Mutations in a nanobody modelled against an XRE-family transcriptional regulator

A tryptophan on a helix, with several arginines nearby, marked the site examined on this target, a Hyphomicrobiales transcriptional regulator with an XRE-family helix-turn-helix domain. Its indole ring offered a broad surface for packing, while the arginines offered positive charge and hydrogen-bond donors.

Target sequence: MKSLKDWREGKGWNTQRLAEELGLDERSGAGTVWRWETGRSRPDADVVAKIAEITGGAVTAHDMHLTRLAFLQVKSPSAGVAA

Starting nanobody (VHH, 126 residues): QVQLQESGGGLVAAGGSLRLSCAASGNFFSDDPMGWYRQAPGKERELVASIIFEDRTKYADSVKGRFTISRDNAKNTVYLAMASLKPEDTAVYYCAASDGVKSSGYYYYEYDYDYWGQGTQVTVSS

Modelled complex:
């Protein structure tokens, strides 16, 4: 299991650099990456596929799902998503 | 949910320095956006400094070069180092935090702050 944040940091990239690789808007992209990699929001399926491509399969759809689920369970335990 | 406790305020002579601390507890993440606001008597509350992910910072023009925001993620604490203090810096200083879930604007650094401390008084005598 590898989180997107760990993968990005292993590359020596900040959030802006990953946002550029994903083709995100230059003004908002760093914040979007930060929210995705911390689970504060979930990327849509096409972005999940792009992440898997960019990371050479190291960060999968399941990894992104677990990141989102972990945030929901810690930040708002009563609002956690049932499996 | 998130509790914020400021400390380090007090009385200081003009030209002096103070360091404010804000300890966060509860359901708080170390990269959550945090900021310092201040409110002088009869004036509106204003942003002084903020810090977000990757330790990116912003400052009010009136404090640039004199104040420094920083944080220690191991202690869930944010600091405001205030130097070259002036009488117009006299105010109650509030720590604020956001969970970062929603942005308040288009740019990555724009947040609405939902959690606030009780405030700490800073008084700068001439």
């Amino acid at each position: 299991m590898k989180s997107l944040k760990d993968w990005r940091e292993g590359k020596g990239w900040n959030t802006q650099r990953l946002a550029e690789e994903l083709g995100l808007d230059e003004r908002s992209g760093a914040g979007t990456v930060w929210r995705w990699e911390t689970g504060r929001s979930r990327p849509d399926a096409d972005v999940v596929a792009k992440i898997a491509e960019i990371t050479g399969g190291a960060v999968t759809a399941h990894d992104m799902h677990l990141t989102r689920l972990a945030f929901l369970q810690v930040k708002s335990p009563s609002a956690g998503v049932a499996a | 949910q998130v509790q914020l406790q400021e400390s380090g305020g007090g009385l200081v002579a003009a030209g002096g320095s103070l360091r404010l601390s804000c300890a966060a507890s509860g359901n708080f993440f170390s990269d959550d956006p945090m900021g310092w606001y201040r409110q002088a008597p009869g004036k509106e509350r204003e942003l002084v400094a903020s810090i977000i992910f990757e330790d990116r910072t912003k400052y009010a023009d009136s404090v640039k070069g004199r104040f420094t925001i920083s944080r220690d993620n191991a202690k869930n604490t944010v600091y405001l180092a205030m130097a070259s203090l002036k009488p117009e810096d006299t105010a109650v200083y509030y720590c604020a935090a956001s969970d970062g879930v929603k942005s308040s604007g288009y740019y990555y650094y724009e947040y609405d702050y939902d959690y606030w401390g009780q405030g700490t008084q800073v008084t700068v005598s001439s």

All structures and binding changes described here were computed from predicted interfaces, and none was measured. Numbering ran sequentially along each chain and followed no antibody scheme. At each step a script mutated the parent, meaning the best design so far. Mutated residues always belonged to the binder, and the residues they touched to the target.

Step 1 introduced Asp99Trp + Gly100Tyr in CDR3. The Asp99 backbone had hydrogen-bonded to target Arg40, and Gly100 had grazed Trp34, Arg35 and Arg40. Predicted affinity was greatly diminished versus the parent, which was kept. The variant could not be placed reliably on the target, perhaps because two large rings crowded a stretch where the main chain approached closely.

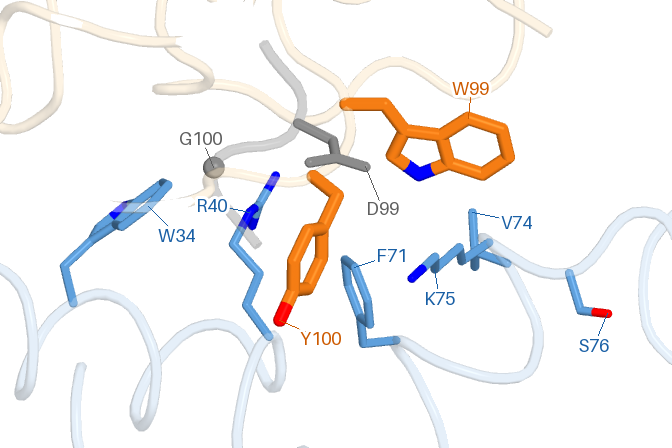
Asp99Trp + Gly100Tyr near target Trp34, Arg40 and Phe71, with old side chains in gray, new ones in orange and target residues in blue. Here and below, any dashes link polar atoms that lie close in one sampled model; only those that persist from model to model count as bonds in the text.

Step 2 made Asp31Asn + Asp32Gln in CDR1, where Asp31 had brushed target Trp34 and Asp32 had formed a salt bridge with Arg40. Predicted binding moved downward, and the pair was dropped. Asn31 still brushed Trp34, while Gln32 only grazed Arg40. Target Lys75 gained a salt bridge with binder Asp99 but lost its hold on the Asn27 backbone and on Phe29. These exchanges did not clearly explain the decline.

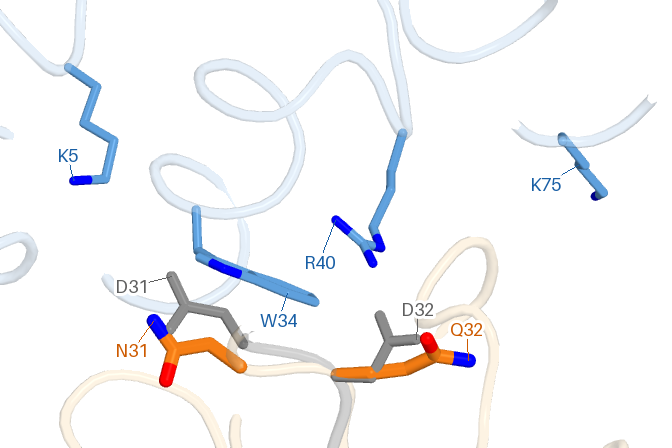
Asp31Asn + Asp32Gln with target Lys5, Trp34, Arg40 and Lys75.

Step 3 combined Pro33Gly + Arg56Phe. Pro33 in CDR1 had rested on target Trp34, and Arg56 in CDR2 had lightly touched Asn14, Thr15, Gln16 and Ala30. Scoring suggested much poorer binding, so the parent stayed. No dependable binding arrangement emerged. Glycine would remove the ring lying against the indole and loosen the loop, although the change at position 56 may also have contributed.

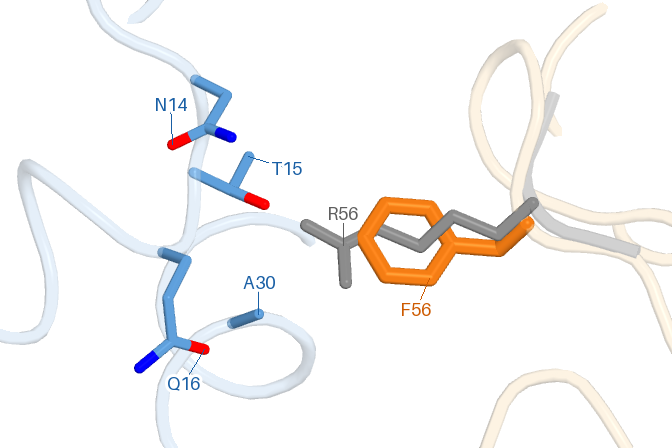
Arg56Phe, overlaid on the parent's pose, with target Asn14, Thr15, Gln16 and Ala30.

Step 4 tested Asn27His + Phe53Leu + Gly100His. Asn27 in CDR1 had hydrogen-bonded with target Val74 and Lys75, Phe53 in CDR2 had nestled against Thr15, Ala30, Gly31 and Trp34, and Gly100 had skimmed Trp34, Arg35 and Arg40. The variant was expected to bind far less tightly than the parent and was set aside. Its placement was uncertain. Leucine may have covered the surface over Ala30 and Gly31 less well than a flat ring, but its effect was not isolated.

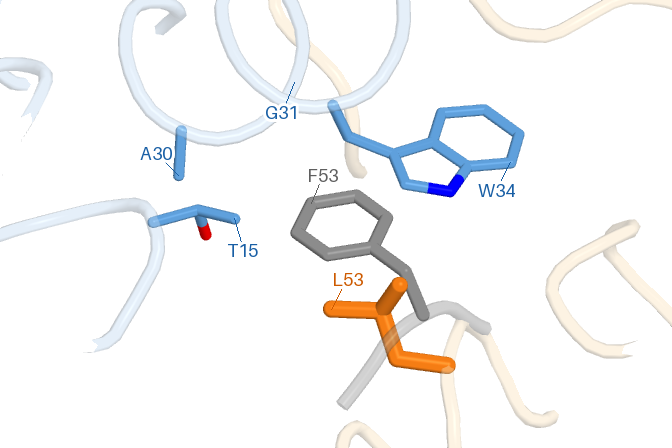
Phe53Leu, overlaid on the parent's pose, with target Thr15, Ala30, Gly31 and Trp34.

Step 5 made Asn27Ser + Gly100Asp, again replacing the partner of target Val74 and Lys75 and the glycine beside Arg35. Modelling suggested that the binder lost affinity, and the parent was retained. Ser27 only grazed Lys75, as Asp100 did Arg35. Binder Val101 gained a backbone hydrogen bond to target Arg35 but left Phe71, and binder Tyr108 lost its contacts with Arg27 and Ser28. The added acid formed no salt bridge despite the nearby arginines, and CDR3 appeared to have been disturbed.

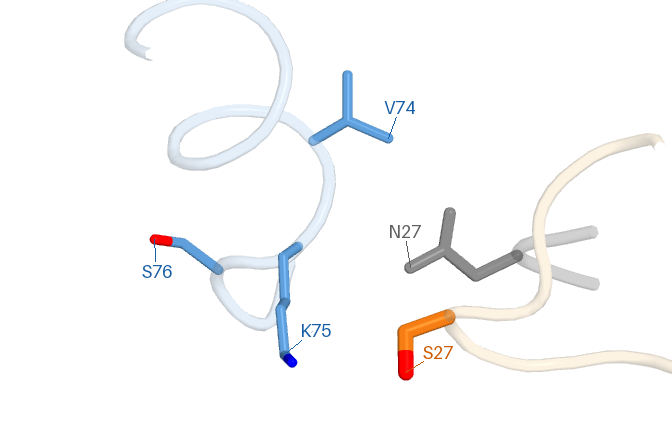
Asn27Ser with target Val74, Lys75 and Ser76.

Step 6 paired Asn27Tyr + Arg56Asn, at residues that had respectively bonded to target Val74 and Lys75 and skirted the Thr15 region. Computed affinity fell relative to the parent, and neither mutation was kept. The binder shifted: Tyr27 lay against target Pro77, Asn56 had no lasting partner, and binder Asp31 gained a hydrogen bond to Trp34. Binder Phe29 came away from Phe71, Val74 and Lys75, so the new contacts probably failed to repay those given up.

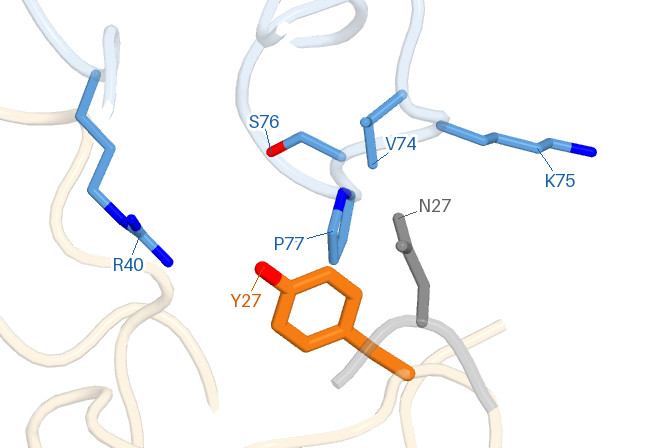
Asn27Tyr with target Val74, Lys75 and Pro77.

Step 7 introduced Arg56Ile + Gly100Ser. Both old residues had made only light contacts, Arg56 around target Thr15 and Gly100 around Trp34. The predicted direction of binding was sharply downward, leaving the parent in place. The model found no convincing complex. Light contact evidently did not guarantee tolerance, and one possibility was that glycine allowed a backbone shape less accessible to other residues.

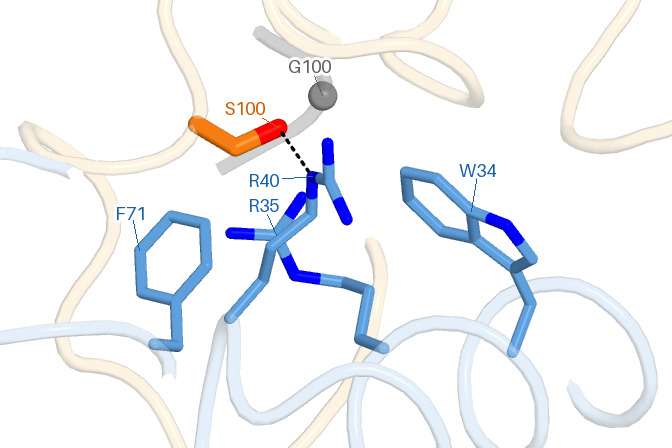
Gly100Ser with target Trp34, Arg35, Arg40 and Phe71.

Step 8 tested Phe53Met + Arg56Asn + Asp99Glu. Phe53 had covered the patch beside target Trp34, Arg56 had bordered it, and the Asp99 backbone had bonded to Arg40. Scoring pointed to much poorer binding, and the variant was discarded. With no trustworthy placement the cause remained open, though flexible methionine may have been a poor substitute for a rigid ring.

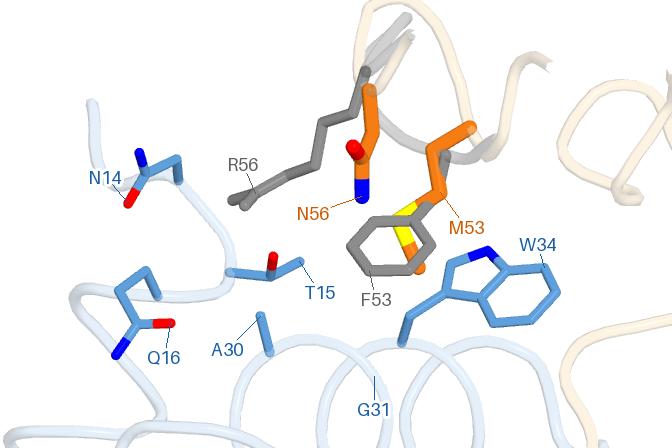
Phe53Met + Arg56Asn, overlaid on the parent's pose, with target Thr15, Gln16, Ala30 and Trp34.

Step 9 made Asp32Trp + Tyr106Thr. Asp32 had held the salt bridge to target Arg40, and Tyr106 in CDR3 had brushed Arg27 and Ser28. The variant was expected to bind more tightly and became the new parent. Trp32 only grazed Arg40, whereas Thr106 settled against Arg27. Contacts around target Lys75 changed as in step 2, which had also lost the Arg40 salt bridge. The opposite outcome therefore probably reflected the closer fit of threonine, the more hydrophobic residue at 32, or both.

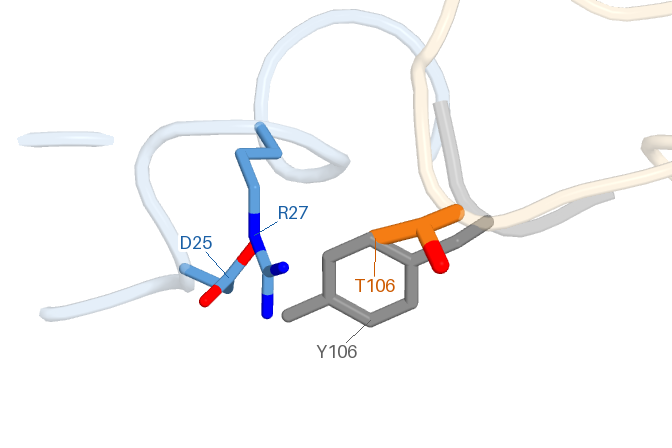
Tyr106Thr with target Asp25 and Arg27.

Step 10 added Asp31Glu + Gly100Glu to this parent. Both old residues had lightly touched target Trp34, and Gly100 also Arg35 and Arg40. Modelling suggested a large loss of affinity, and the pair was rejected. No reliable complex was obtained. As in step 5, an acid at 100 brought no evident benefit, possibly because loop shape mattered more than charge.

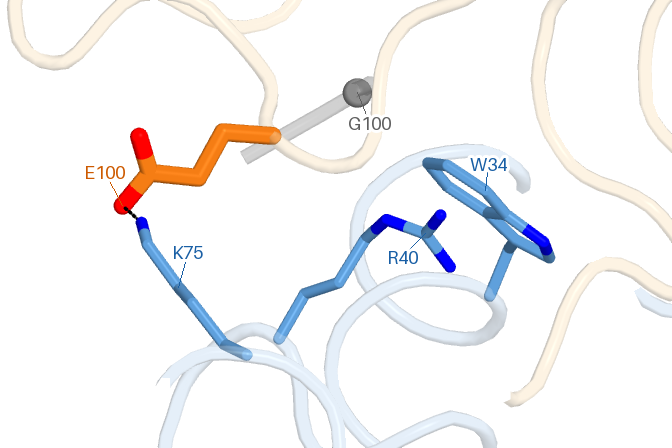
Gly100Glu with target Trp34, Arg40 and Lys75.

Step 11 combined Asp31Leu + Pro33Gly + Glu54Asp. Asp31 had brushed target Trp34 and Pro33 had rested on it, while Glu54 in CDR2 had made a salt bridge with Arg8, lain against Asn14 and hydrogen-bonded to the backbone and side chain of Thr15. Predicted affinity was greatly diminished, so the parent stood. The variant's position was unresolved. Aspartate, one methylene shorter, may have fallen short of this polar network, though losing the proline was also a plausible cause.

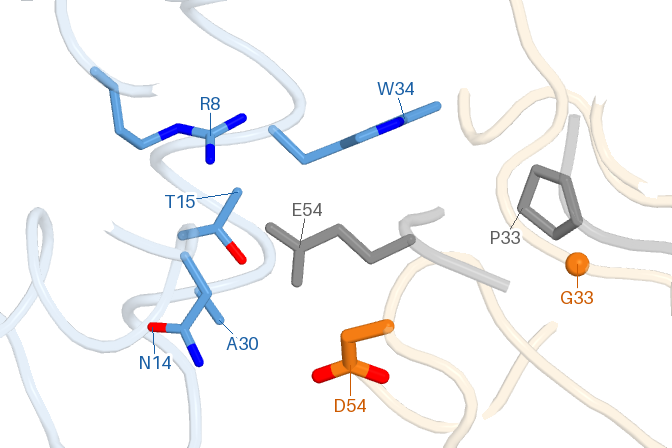
Pro33Gly + Glu54Asp with target Arg8, Asn14, Thr15 and Trp34.

Step 12 tested Phe53Leu + Asp99Glu + Tyr108Gly. Phe53 had lain against target Trp34 and its neighbours, and Asp99 had engaged Arg40 and Lys75. Tyr108 in CDR3 had bonded backbone to backbone with Arg27 while covering Ser28 and Ala30. Computed binding moved steeply downward, and nothing was carried forward. The model could not settle on an arrangement, plausibly because two aromatic contacts were removed at once.

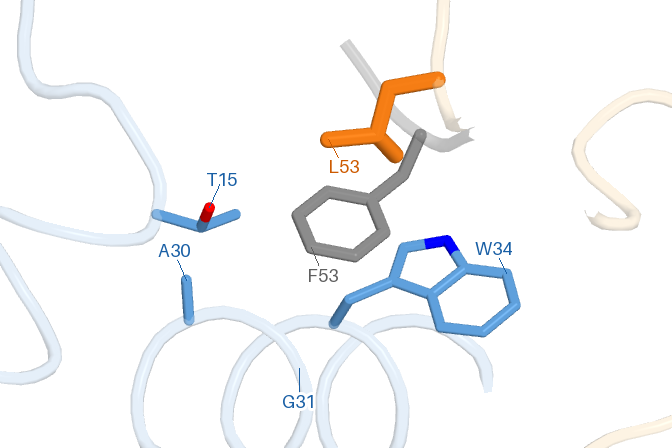
Phe53Leu, superposed on the parent's pose, beside target Thr15, Ala30, Gly31 and Trp34.

Step 13 introduced Phe29Leu + Trp32Leu + Tyr111Phe. In CDR1, Phe29 had leaned on target Val74 and Trp32 had grazed Arg40, while Tyr111 in CDR3 had skimmed Trp34 and Arg35. Scoring suggested better binding, and this variant became the parent. Leu29 made no persistent contact, and Leu32 and Phe111 kept only the light contacts of their predecessors. However, binder Phe28 gained a backbone hydrogen bond to target Arg40 and contact with Ala70, and binder Asn27 pressed against Val74. The benefit may thus have been indirect, through a reseating of CDR1.

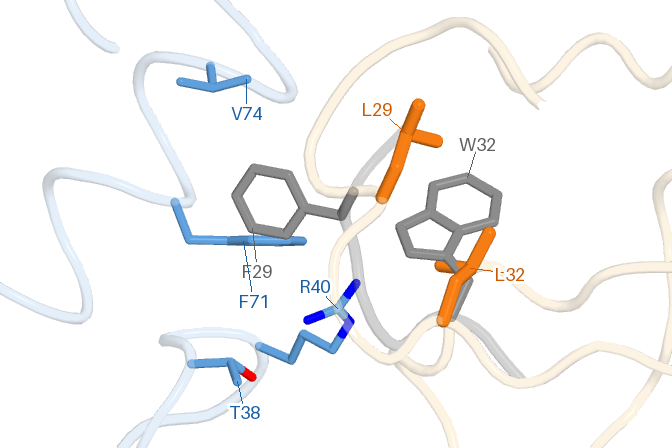
Phe29Leu + Trp32Leu with target Thr38, Arg40, Phe71 and Val74.

Step 14 made Phe53Met + Asp99Thr + Tyr107Gly. Phe53 had occupied the patch beside target Trp34, the Asp99 backbone had bonded to Arg40, and Tyr107 in CDR3 had lain along Arg27. The variant was predicted to bind far less tightly than the parent and was not kept. It docked differently, with Met53 lacking a stable partner, Thr99 bonding to target Lys5 and touching Trp34, and Gly107 grazing Met1 and Leu66. Losing both rings may have left too little to hold the original orientation.

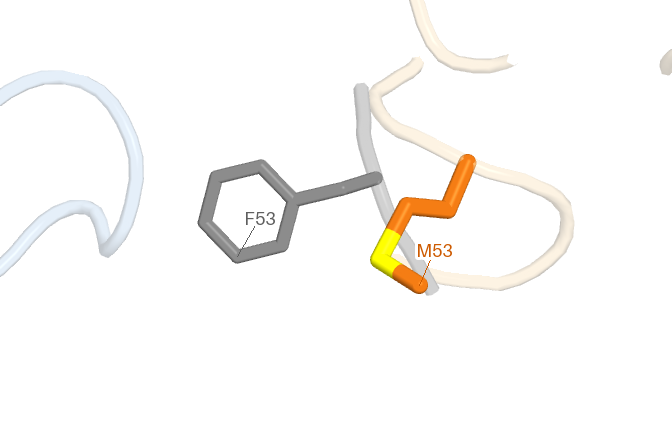
Phe53Met, with the parent overlaid on the variant's pose and no target residue close enough to be drawn.

Step 15 paired Gly100Ala + Thr106Asp. In this parent the Gly100 backbone had hydrogen-bonded to target Arg35, and Thr106 had rested on Arg27. Modelling indicated that the binder lost much affinity, so the parent remained. Ala100 kept the bond and met Trp34, while Asp106 moved to Ser28. The backbones of binder Val101 and Lys102 lost their bonds to Arg35, and that of Tyr108 its bond to Arg27. These main-chain losses probably outweighed the added packing.

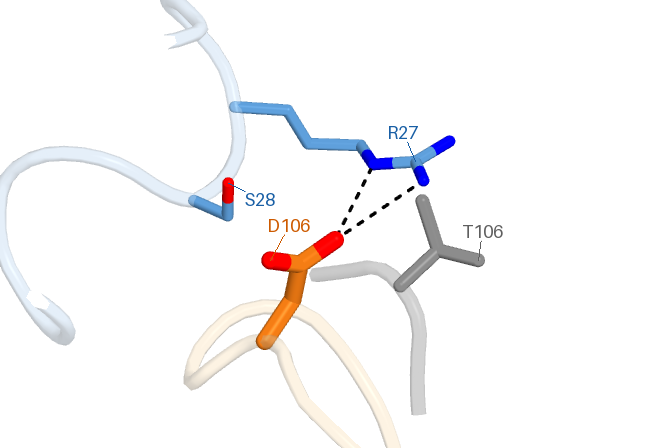
Thr106Asp, with the parent overlaid on the variant's pose, beside target Arg27 and Ser28.

Step 16 tested Leu32Phe + Gly100Ser + Tyr108Phe. Leu32 had brushed target Arg40, Gly100 had bonded to Arg35, and Tyr108 had engaged Arg27, Ser28 and Ala30. Predicted affinity dropped far below that of the parent, which was kept. No credible complex was available to explain why. Gly100Ser had also appeared in step 7, making it a suspect, but the other mutations could not be excluded.

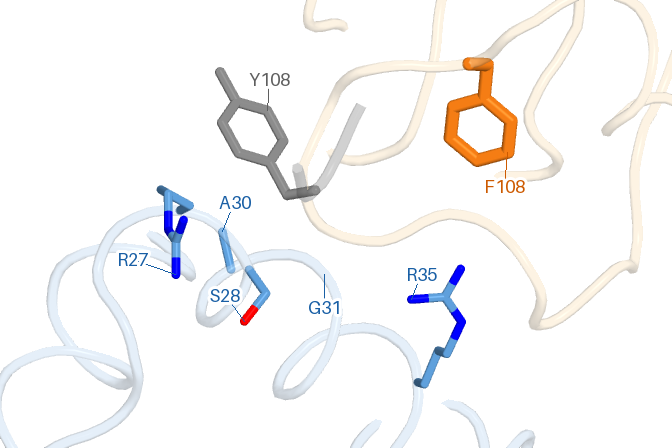
Tyr108Phe, overlaid on the parent's pose, with target Arg27, Ser28, Ala30 and Arg35.

The best design overall came from step 13 and carried Phe29Leu + Asp32Leu + Tyr106Thr + Tyr111Phe. It was predicted to bind far better than the starting nanobody, and its interface was modelled with confidence.

Final sequence: QVQLQESGGGLVAAGGSLRLSCAASGNFLSDLPMGWYRQAPGKERELVASIIFEDRTKYADSVKGRFTISRDNAKNTVYLAMASLKPEDTAVYYCAASDGVKSSGTYYYEFDYDYWGQGTQVTVSS

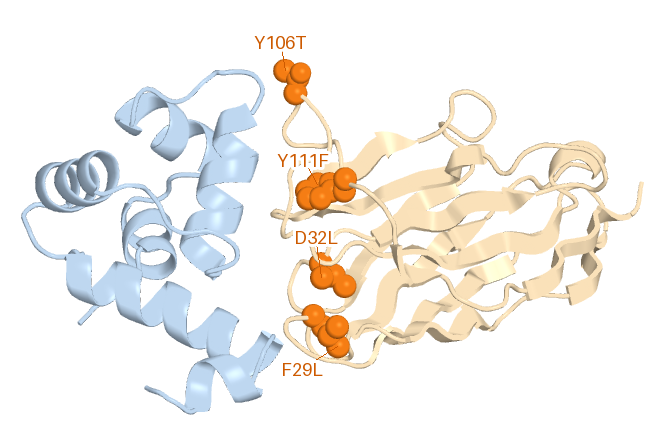
The final complex, with the target in pale blue, the binder in pale orange and side chains that differ from the start as orange spheres.

Because no mutation was tested alone, preferences at single positions remained inferences. The predictions favored a binder with Pro33 and an aromatic Phe53 against target Trp34, and a long acidic side chain at 54 reaching target Arg8 and Thr15. They favored meeting target Arg35 and Arg40 through the main chain of binder residues 28 and 99 to 102, with glycine at 100. On the flanks, binder Thr106, Tyr107 and Tyr108 gathered around target Arg27, while hydrophobic Phe28 and Val101 met the target helix bearing Phe71.

The computed gains came from changes at lightly engaged or replaceable positions, ending with leucines at 29 and 32, threonine at 106 and phenylalanine at 111, and did not require a salt bridge to target Arg40. The predictions disfavored every combination that put a side chain at 100, replaced Asn27, Pro33, Phe53, Arg56 or Asp99, shortened Glu54, or removed the ring at 107 or 108. They also gave no support to adding acids simply because the site was rich in arginine.